# Nanobody swaps against SecB

The target is the bacterial protein-export protein SecB.

Target sequence: MSDTPASPNNAAGPAGANPQNPPSLTVLAQYVKDLSFENPRAPEVYQANEAPKIDVNVDVQGRQLHTDQYEIELSVAARANQGDSAEVMFVTEATYAGIFEIKNVPKEQLEMLMLVECPRLLFPFMRQIVADATRNGNFPPLMLEPIDFMGIYIANAQRKAAAAANPQTEPAS

Starting nanobody, numbered sequentially along the chain: QVQLVESGGGLVQVGGSLRLSCVVSGSDFSKYVMGWYRQAPGKRREMVADIFRRGGTFYAGSVKGRFTISRDNAKKTSYLQMNNVKPEDTGVYYCRLYRSSDYWGQGTQVTVSS

Computed backbone of the complex, before any changes:
């Protein structure tokens, strides 16, 4: 009953992908897990003449929920100071997450997809969340610059490798 | 009503390590940014490290890679692990608790000797 004709191109081997189980990445859900904004010197802060000096911290966390299903969290913390002073103008924190289904991907590529590609997909939403929070604080909207998620991933992997190579791991306290 | 008490300061040799602690009472510690600042004699107070309530961190360039800030919300305590200390790390170290309010500790002296 099942007659499979010979491939007309018998001289070429396959390129590597398994056509019956192709790799895939699917976004199943996205959501804010945490959002905060503090504007503690309002309204006096609006009279400041010095431009805010803004520092931004970015963190990416991933965890497995089920077979082929992962939660990826993109966290941003931003602090605006008045010039070089310790006087805070605003503080904001946000964690934006998604549930991703990642199938048929080699183990060595899985971590990179989780910690580089997934947060790239979440980033435009995080950018809007931060911009809206700062705009609602009566500041010029903070438009996050593109984030180098590959650079973050590499730096974290280097720290993990250095910690594992240290022969004097943390002594018991 | 809010009290911040630093401890763990003292004398440390160049290249050595020291761990500072800041215990907070009278507030909901978990809602605040926790920071460490330092002041050398004749200098202005400068930021060393901050840790946000969900763990995001910032470091001064002069201490990045050598110092680590952490927090234990159950103990209402912040820590500053100071590794590979240098003479320029000498100063009074203050913990700071801020967000909607702004609180400072009394400070702890760190002296780095050769």
């Amino acid at each position: 009953m099942s007659d499979t004709p010979a491939s007309p191109n018998n001289a070429a081997g396959p390129a590597g992908a398994n056509p019956q189980n192709p790799p895939s990445l699917t976004v199943l859900a996205q959501y804010v897990k945490d959002l905060s904004f503090e504007n503690p010197r309002a309204p006096e802060v609006y009279q400041a003449n010095e431009a805010p000096k803004i520092d931004v911290n970015v963190d990416v966390q991933g965890r497995q929920l089920h077979t082929d299903q992962y939660e990826i969290e993109l966290s941003v913390a931003a602090r605006a100071n008045q010039g070089d002073s310790a006087e805070v103008m605003f503080v904001t924190e946000a964690t934006y997450a998604g549930i991703f289904e990642i199938k048929n991907v080699p183990k060595e590529q899985l971590e990179m997809l989780m910690l580089v590609e997934c947060p790239r997909l979440l980033f435009p939403f995080m950018r809007q969340i931060v911009a809206d929070a700062t705009r609602n604080g009566n500041f010029p909207p903070l438009m996050l610059e593109p984030i180098d998620f590959m650079g973050i991933y590499i730096a974290n992997a280097q720290r993990k490798a250095a910690a594992a190579a240290n022969p004097q791991t943390e002594p018991a306290s | 009503q809010v009290q911040l008490v630093e401890s763990g300061g003292g004398l440390v040799q160049v290249g050595g390590s020291l761990r500072l602690s800041c215990v907070v009472s009278g507030s909901d510690f978990s809602k605040y940014v926790m920071g460490w600042y330092r002041q050398a004699p004749g200098k202005r107070r400068e930021m060393v490290a901050d840790i946000f309530r969900r763990g995001g961190t910032f470091y001064a360039g002069s201490v990045k890679g050598r110092f680590t800030i952490s927090r234990d919300n159950a103990k209402k305590t912040s820590y500053l692990q100071m590794n590979n200390v240098k003479p320029e790390d000498t100063g009074v170290y203050y913990c700071r608790l801020y967000r909607s309010s702004d609180y400072w500790g009394q400070g702890t002296q760190v002296t780095v000797s050769s």

Every structure and outcome here comes from prediction, and none has been measured.

## The CDR2 loop

The first variant, F52M in CDR2, is predicted to boost binding. The phenylalanine lies against target A77, A78, V91 and E93, while methionine keeps only V91 and E93. The binder shifts, however: its framework Y37 and M47 reach target R79, and its R53 gains a backbone hydrogen bond to target E93. A flexible side chain may let the surrounding surface settle better. This becomes the baseline.

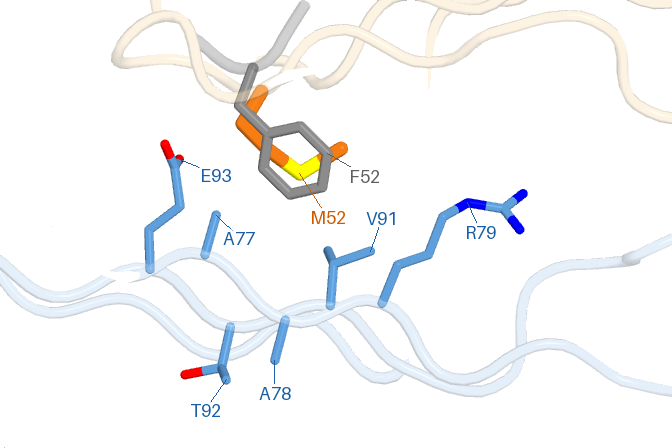
F52M near target A77, A78, V91 and E93, with the old side chain gray, the new one orange and target residues blue. The close-ups each come from a single predicted structure, whose polar contacts are dashed; the discussion ignores those that don't recur across predictions.

R53K+R54K, next along the loop, scores above the baseline. Position 53 trades salt bridges with target D34 and E93 for one with E38, keeping its hydrogen bond to S36. Binder K54 stays against target D34 and adds packing on E93. Both lysines preserve the positive charge that suits this acidic patch. Neither can be credited alone, and both carry forward.

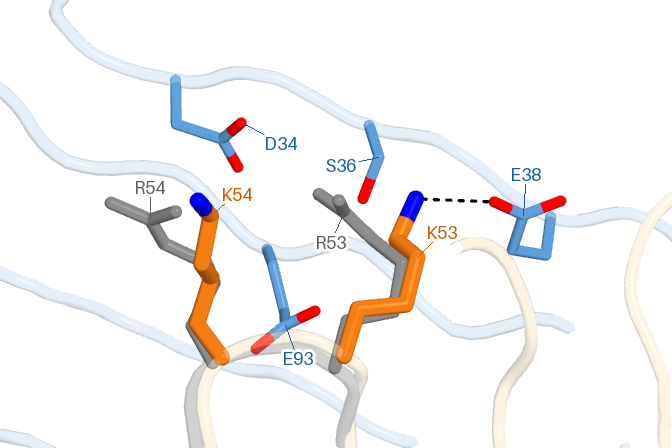
R53K+R54K beside target D34, S36, E38 and E93.

## CDR3 and CDR1 around target E38

R99K in CDR3 leaves predicted binding about the same. Arginine rests against target E38, whereas lysine only grazes E38 and P40. Other contacts rearrange, with binder K53 switching its salt bridge from target E38 to D34. Gains and losses may cancel, and the baseline keeps R99.

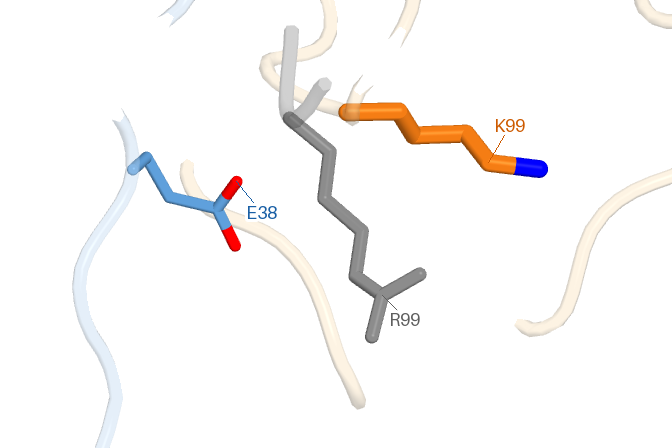
R99K next to target E38.

V33M+S100Y, in CDR1 and CDR3, is expected to reduce affinity sharply. Methionine turns a glancing contact with target V91 into packing, while tyrosine, like the serine, hardly reaches target E38. The pose shifts, and binder M47 loses its hold on target S85 and A86. Added bulk may displace the framework, though either swap could be responsible. Both are dropped.

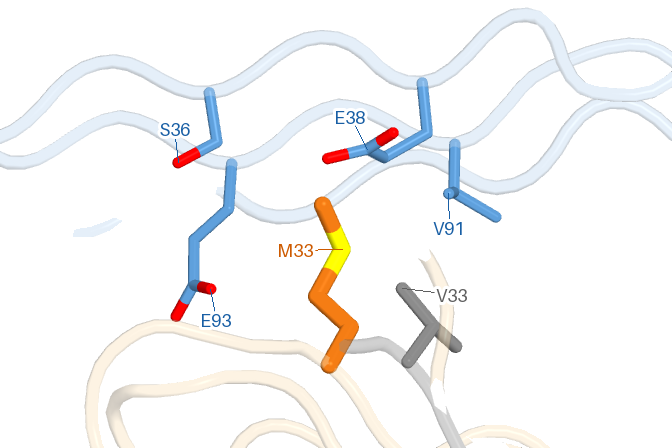
V33M among target S36, E38, V91 and E93.

## CDR2 along the target strands

G56A is computed to be favorable and joins the baseline. Glycine skims target N57 and E93, alanine skims N57 and A77, and binder K54 loses its contacts with target E93. The contacts don't explain the gain, though alanine may help by restricting the loop's flexibility.

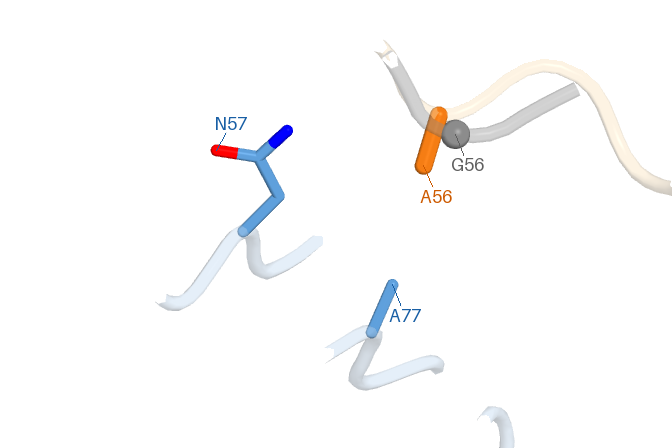
G56A beside target N57 and A77.

Restoring arginine with K54R scores level with the baseline. Either side chain lies against target D34, and arginine's extra hydrogen bond to target T95 brings no evident benefit. K54 stays.

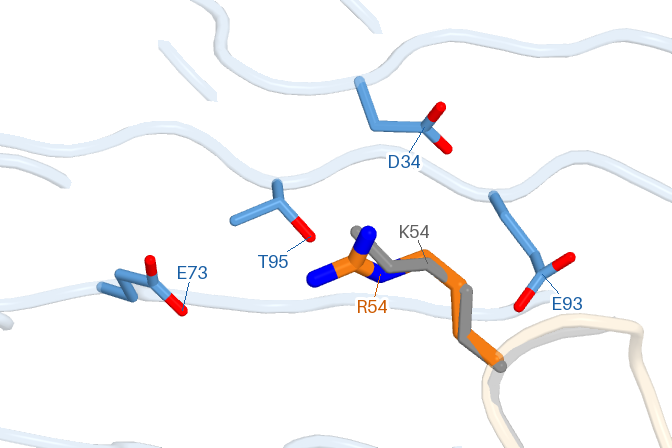
K54R with target D34, E73, E93 and T95.

F58K is predicted to diminish binding greatly. The phenylalanine spans target D55, V56 and N57 on one strand and A77, A78 and R79 on another. With lysine, the binder cannot be placed reliably, so the swap is discarded. A narrow, charged chain probably cannot replace the ring's broad face.

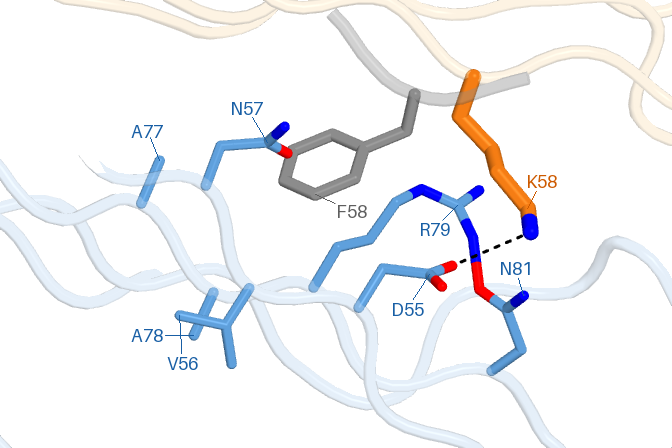
F58K over target D55 to N57 and A77 to R79.

K54R+D102G, pairing CDR2 with CDR3, scores below the baseline and is not kept. Beyond lysine's reach at target D34, R54 now engages E73, E93 and T95 instead. Binder position 102 has no lasting target contact before or after, yet binder R96 loses its salt bridge to target E87, and binder R99 its packing on target E38. Since K54R alone is neutral, D102G is the likelier cause, perhaps through altered CDR3 shape.

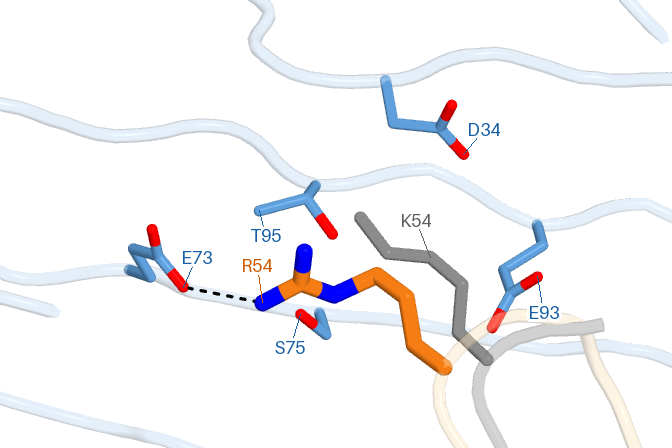
K54R amid target D34, E73, S75, E93 and T95.

F58L is computed to be strongly unfavorable. The ring's packing across both target strands gives way to a complex with no dependable arrangement. Leucine is hydrophobic too, which suggests that the site needs phenylalanine's size or flatness as well. F58 remains.

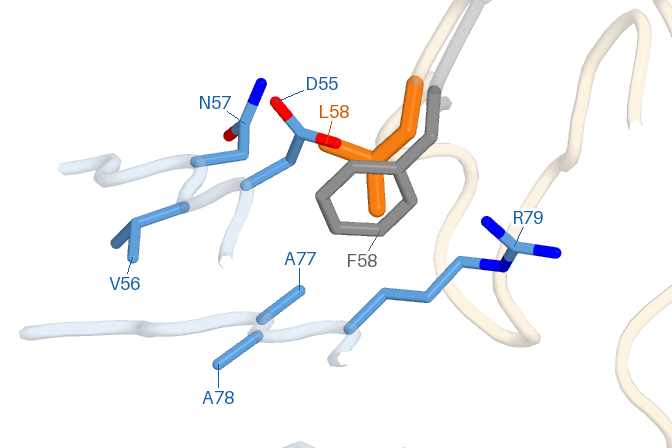
F58L facing target D55 to N57 and A77 to R79.

## Across CDR2 and CDR3

With A56P+Y98W, affinity is expected to fall. Proline presses on target A77, which alanine only brushes, and tryptophan covers the same target P40, V88 and V91 as tyrosine. Meanwhile, packing is lost between binder D50 and target R79, and between binder F58 and target V56. A stiffer loop or larger ring may disturb these contacts, and neither swap is retained.

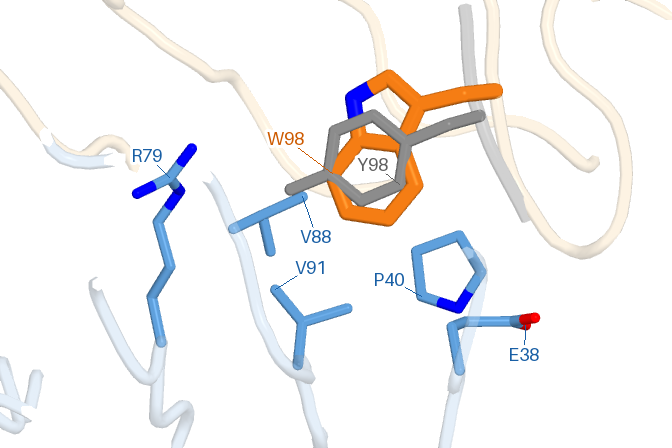
Y98W near target P40, V88 and V91.

K53Y+T57V is predicted to diminish binding, so the baseline stands. Tyrosine hydrogen-bonds to target D34 and leans on S36, but gives up lysine's salt bridge to E38 and hydrogen bonds to S36 and E93. Valine preserves threonine's backbone hydrogen bond to target N57. Lost charge beside an acidic patch is a plausible cause, although the pair doesn't isolate it.

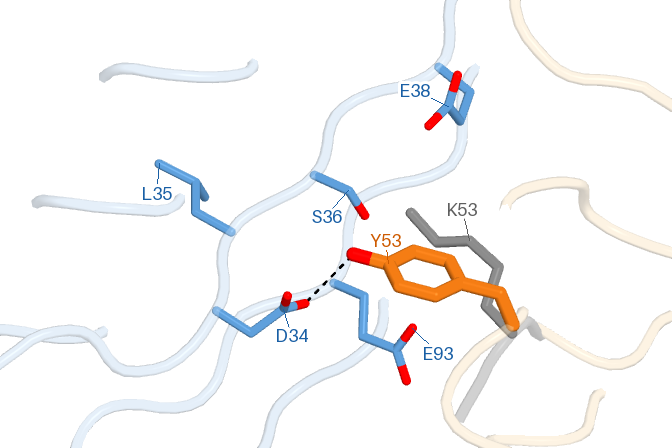
K53Y beside target D34, S36, E38 and E93.

F58I+Y98W scores far below the baseline and is set aside. The original rings cover the target strands around N57 and A77 and the patch at P40, V88 and V91, but the variant has no trustworthy placement. Losing F58 would fit the earlier single swaps, though tryptophan may contribute.

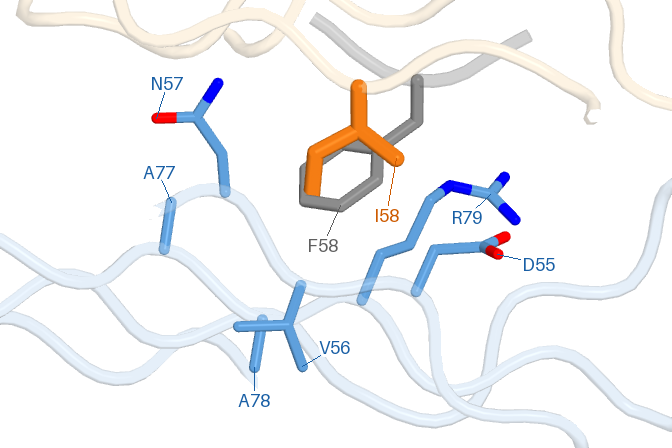
F58I with target D55 to N57 and A77 to R79.

For D50A+F58P, both in CDR2, the computed effect is highly unfavorable. Alanine removes the charge that pairs with target R79, and proline removes the ring lying against that same arginine and its neighbors. No convincing pose emerges, and the two effects cannot be separated. Neither swap carries forward.

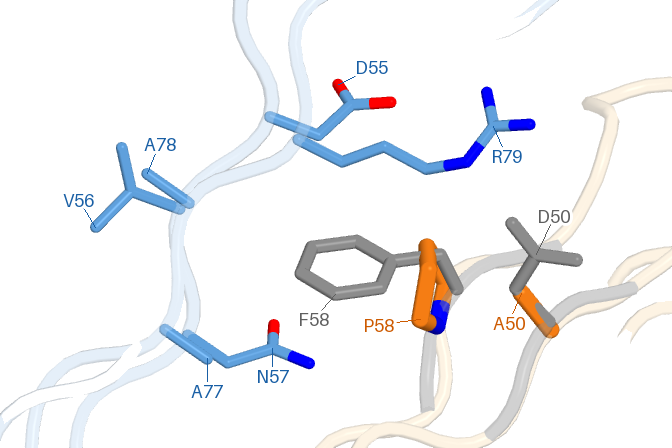
D50A+F58P laid onto the baseline's pose, with target D55 to N57 and A77 to R79.

## Around target R79, E87 and V88

R96K in CDR3 is expected to reduce affinity substantially. Arginine forms a salt bridge with target E87 despite sitting near the positive target R79. Lysine loses that bridge and merely grazes target V88, while binder R99 stops packing on target E38. Charge alone seems insufficient, and arginine's reach or forked tip probably matters. The baseline keeps R96.

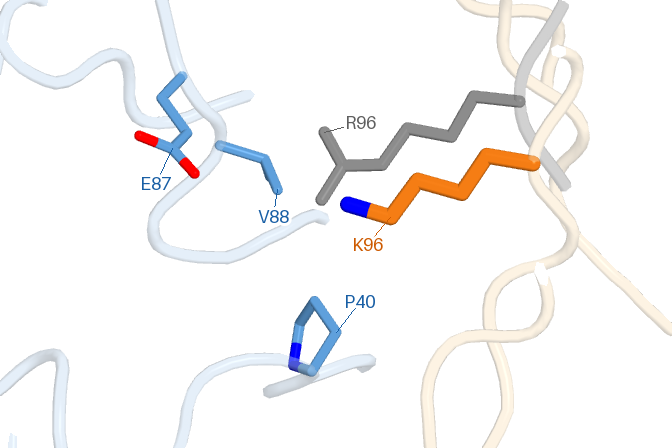
R96K near target P40, E87 and V88.

D50E+R99T is computed to be unfavorable and is dropped. Glutamate maintains aspartate's packing and salt bridge with target R79. Threonine loses arginine's packing and salt bridge with target E38 and scarcely meets P40, which binder Y98 also stops covering. The contacts point toward R99T, but a cost from the longer acid cannot be excluded.

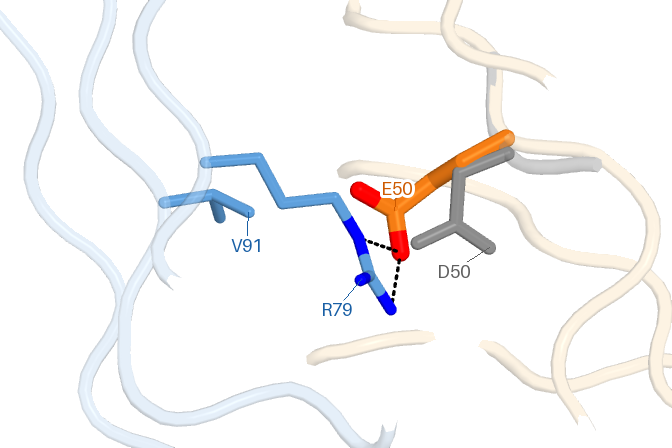
D50E beside target R79 and V91.

K54Y+Y98L is predicted to diminish binding severely. Tyrosine at 54 extends lysine's contact with target D34 to S36 and E93. Leucine at 98 keeps target P40 and V88 but loses V91, and binder M47 comes away from target S85 and A86. The added CDR2 contacts apparently cannot offset these losses, and the baseline is unchanged.

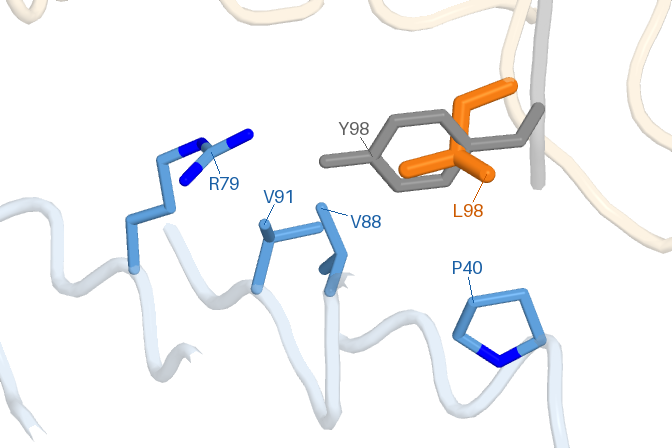
Y98L among target P40, R79, V88 and V91.

R96E+Y98L scores far below the baseline and is also rejected. Reversing the charge at 96 removes the bridge to target E87 and leaves no stable contact, plausibly through repulsion. Leucine holds target V88 and V91 but loses P40, so in both pairings it covers less of the patch than tyrosine.

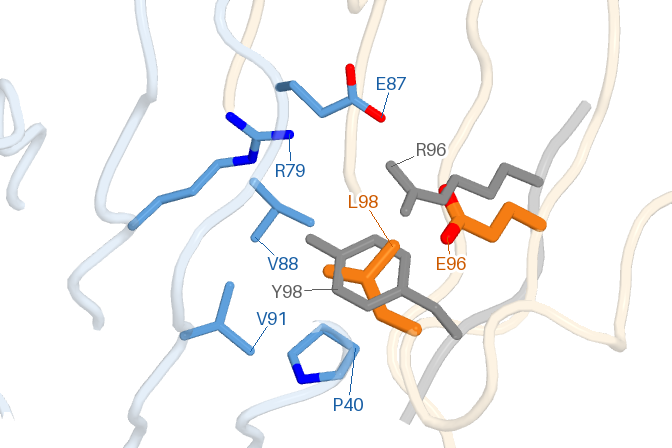
R96E+Y98L with target P40, R79, E87, V88 and V91.

## The whole interface

The best design is F52M+R53K+R54K+G56A, which has a confidently modelled interface and is expected to enhance affinity greatly over the start.

Final sequence: QVQLVESGGGLVQVGGSLRLSCVVSGSDFSKYVMGWYRQAPGKRREMVADIMKKGATFYAGSVKGRFTISRDNAKKTSYLQMNNVKPEDTGVYYCRLYRSSDYWGQGTQVTVSS

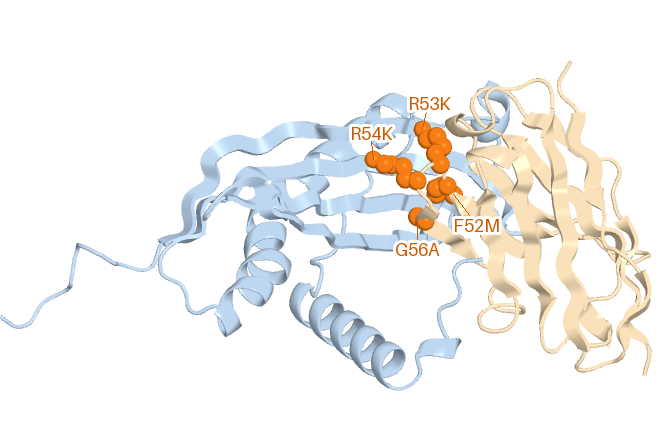
The final complex, with SecB pale blue, the nanobody pale orange and the F52M+R53K+R54K+G56A side chains as orange spheres.

The predictions favor two binder residues most clearly: phenylalanine at 58, spanning the target strands around N57 and A77, and arginine at 96, reaching target E87. They also prefer methionine over phenylalanine at binder 52 and alanine over glycine at 56, while 54 and 99 accept either lysine or arginine.

Paired swaps give softer support for a positive residue at binder 53 facing target E38, an acid at binder 50 facing target R79, and tyrosine at binder 98 across target P40, V88 and V91. The predictions argue against removing the ring at 58, shortening or reversing the charged side chain at 96, and enlarging 33 and 100 together. They also disfavor variants that pull framework M47 off target S85 and A86, even when new contacts appear elsewhere.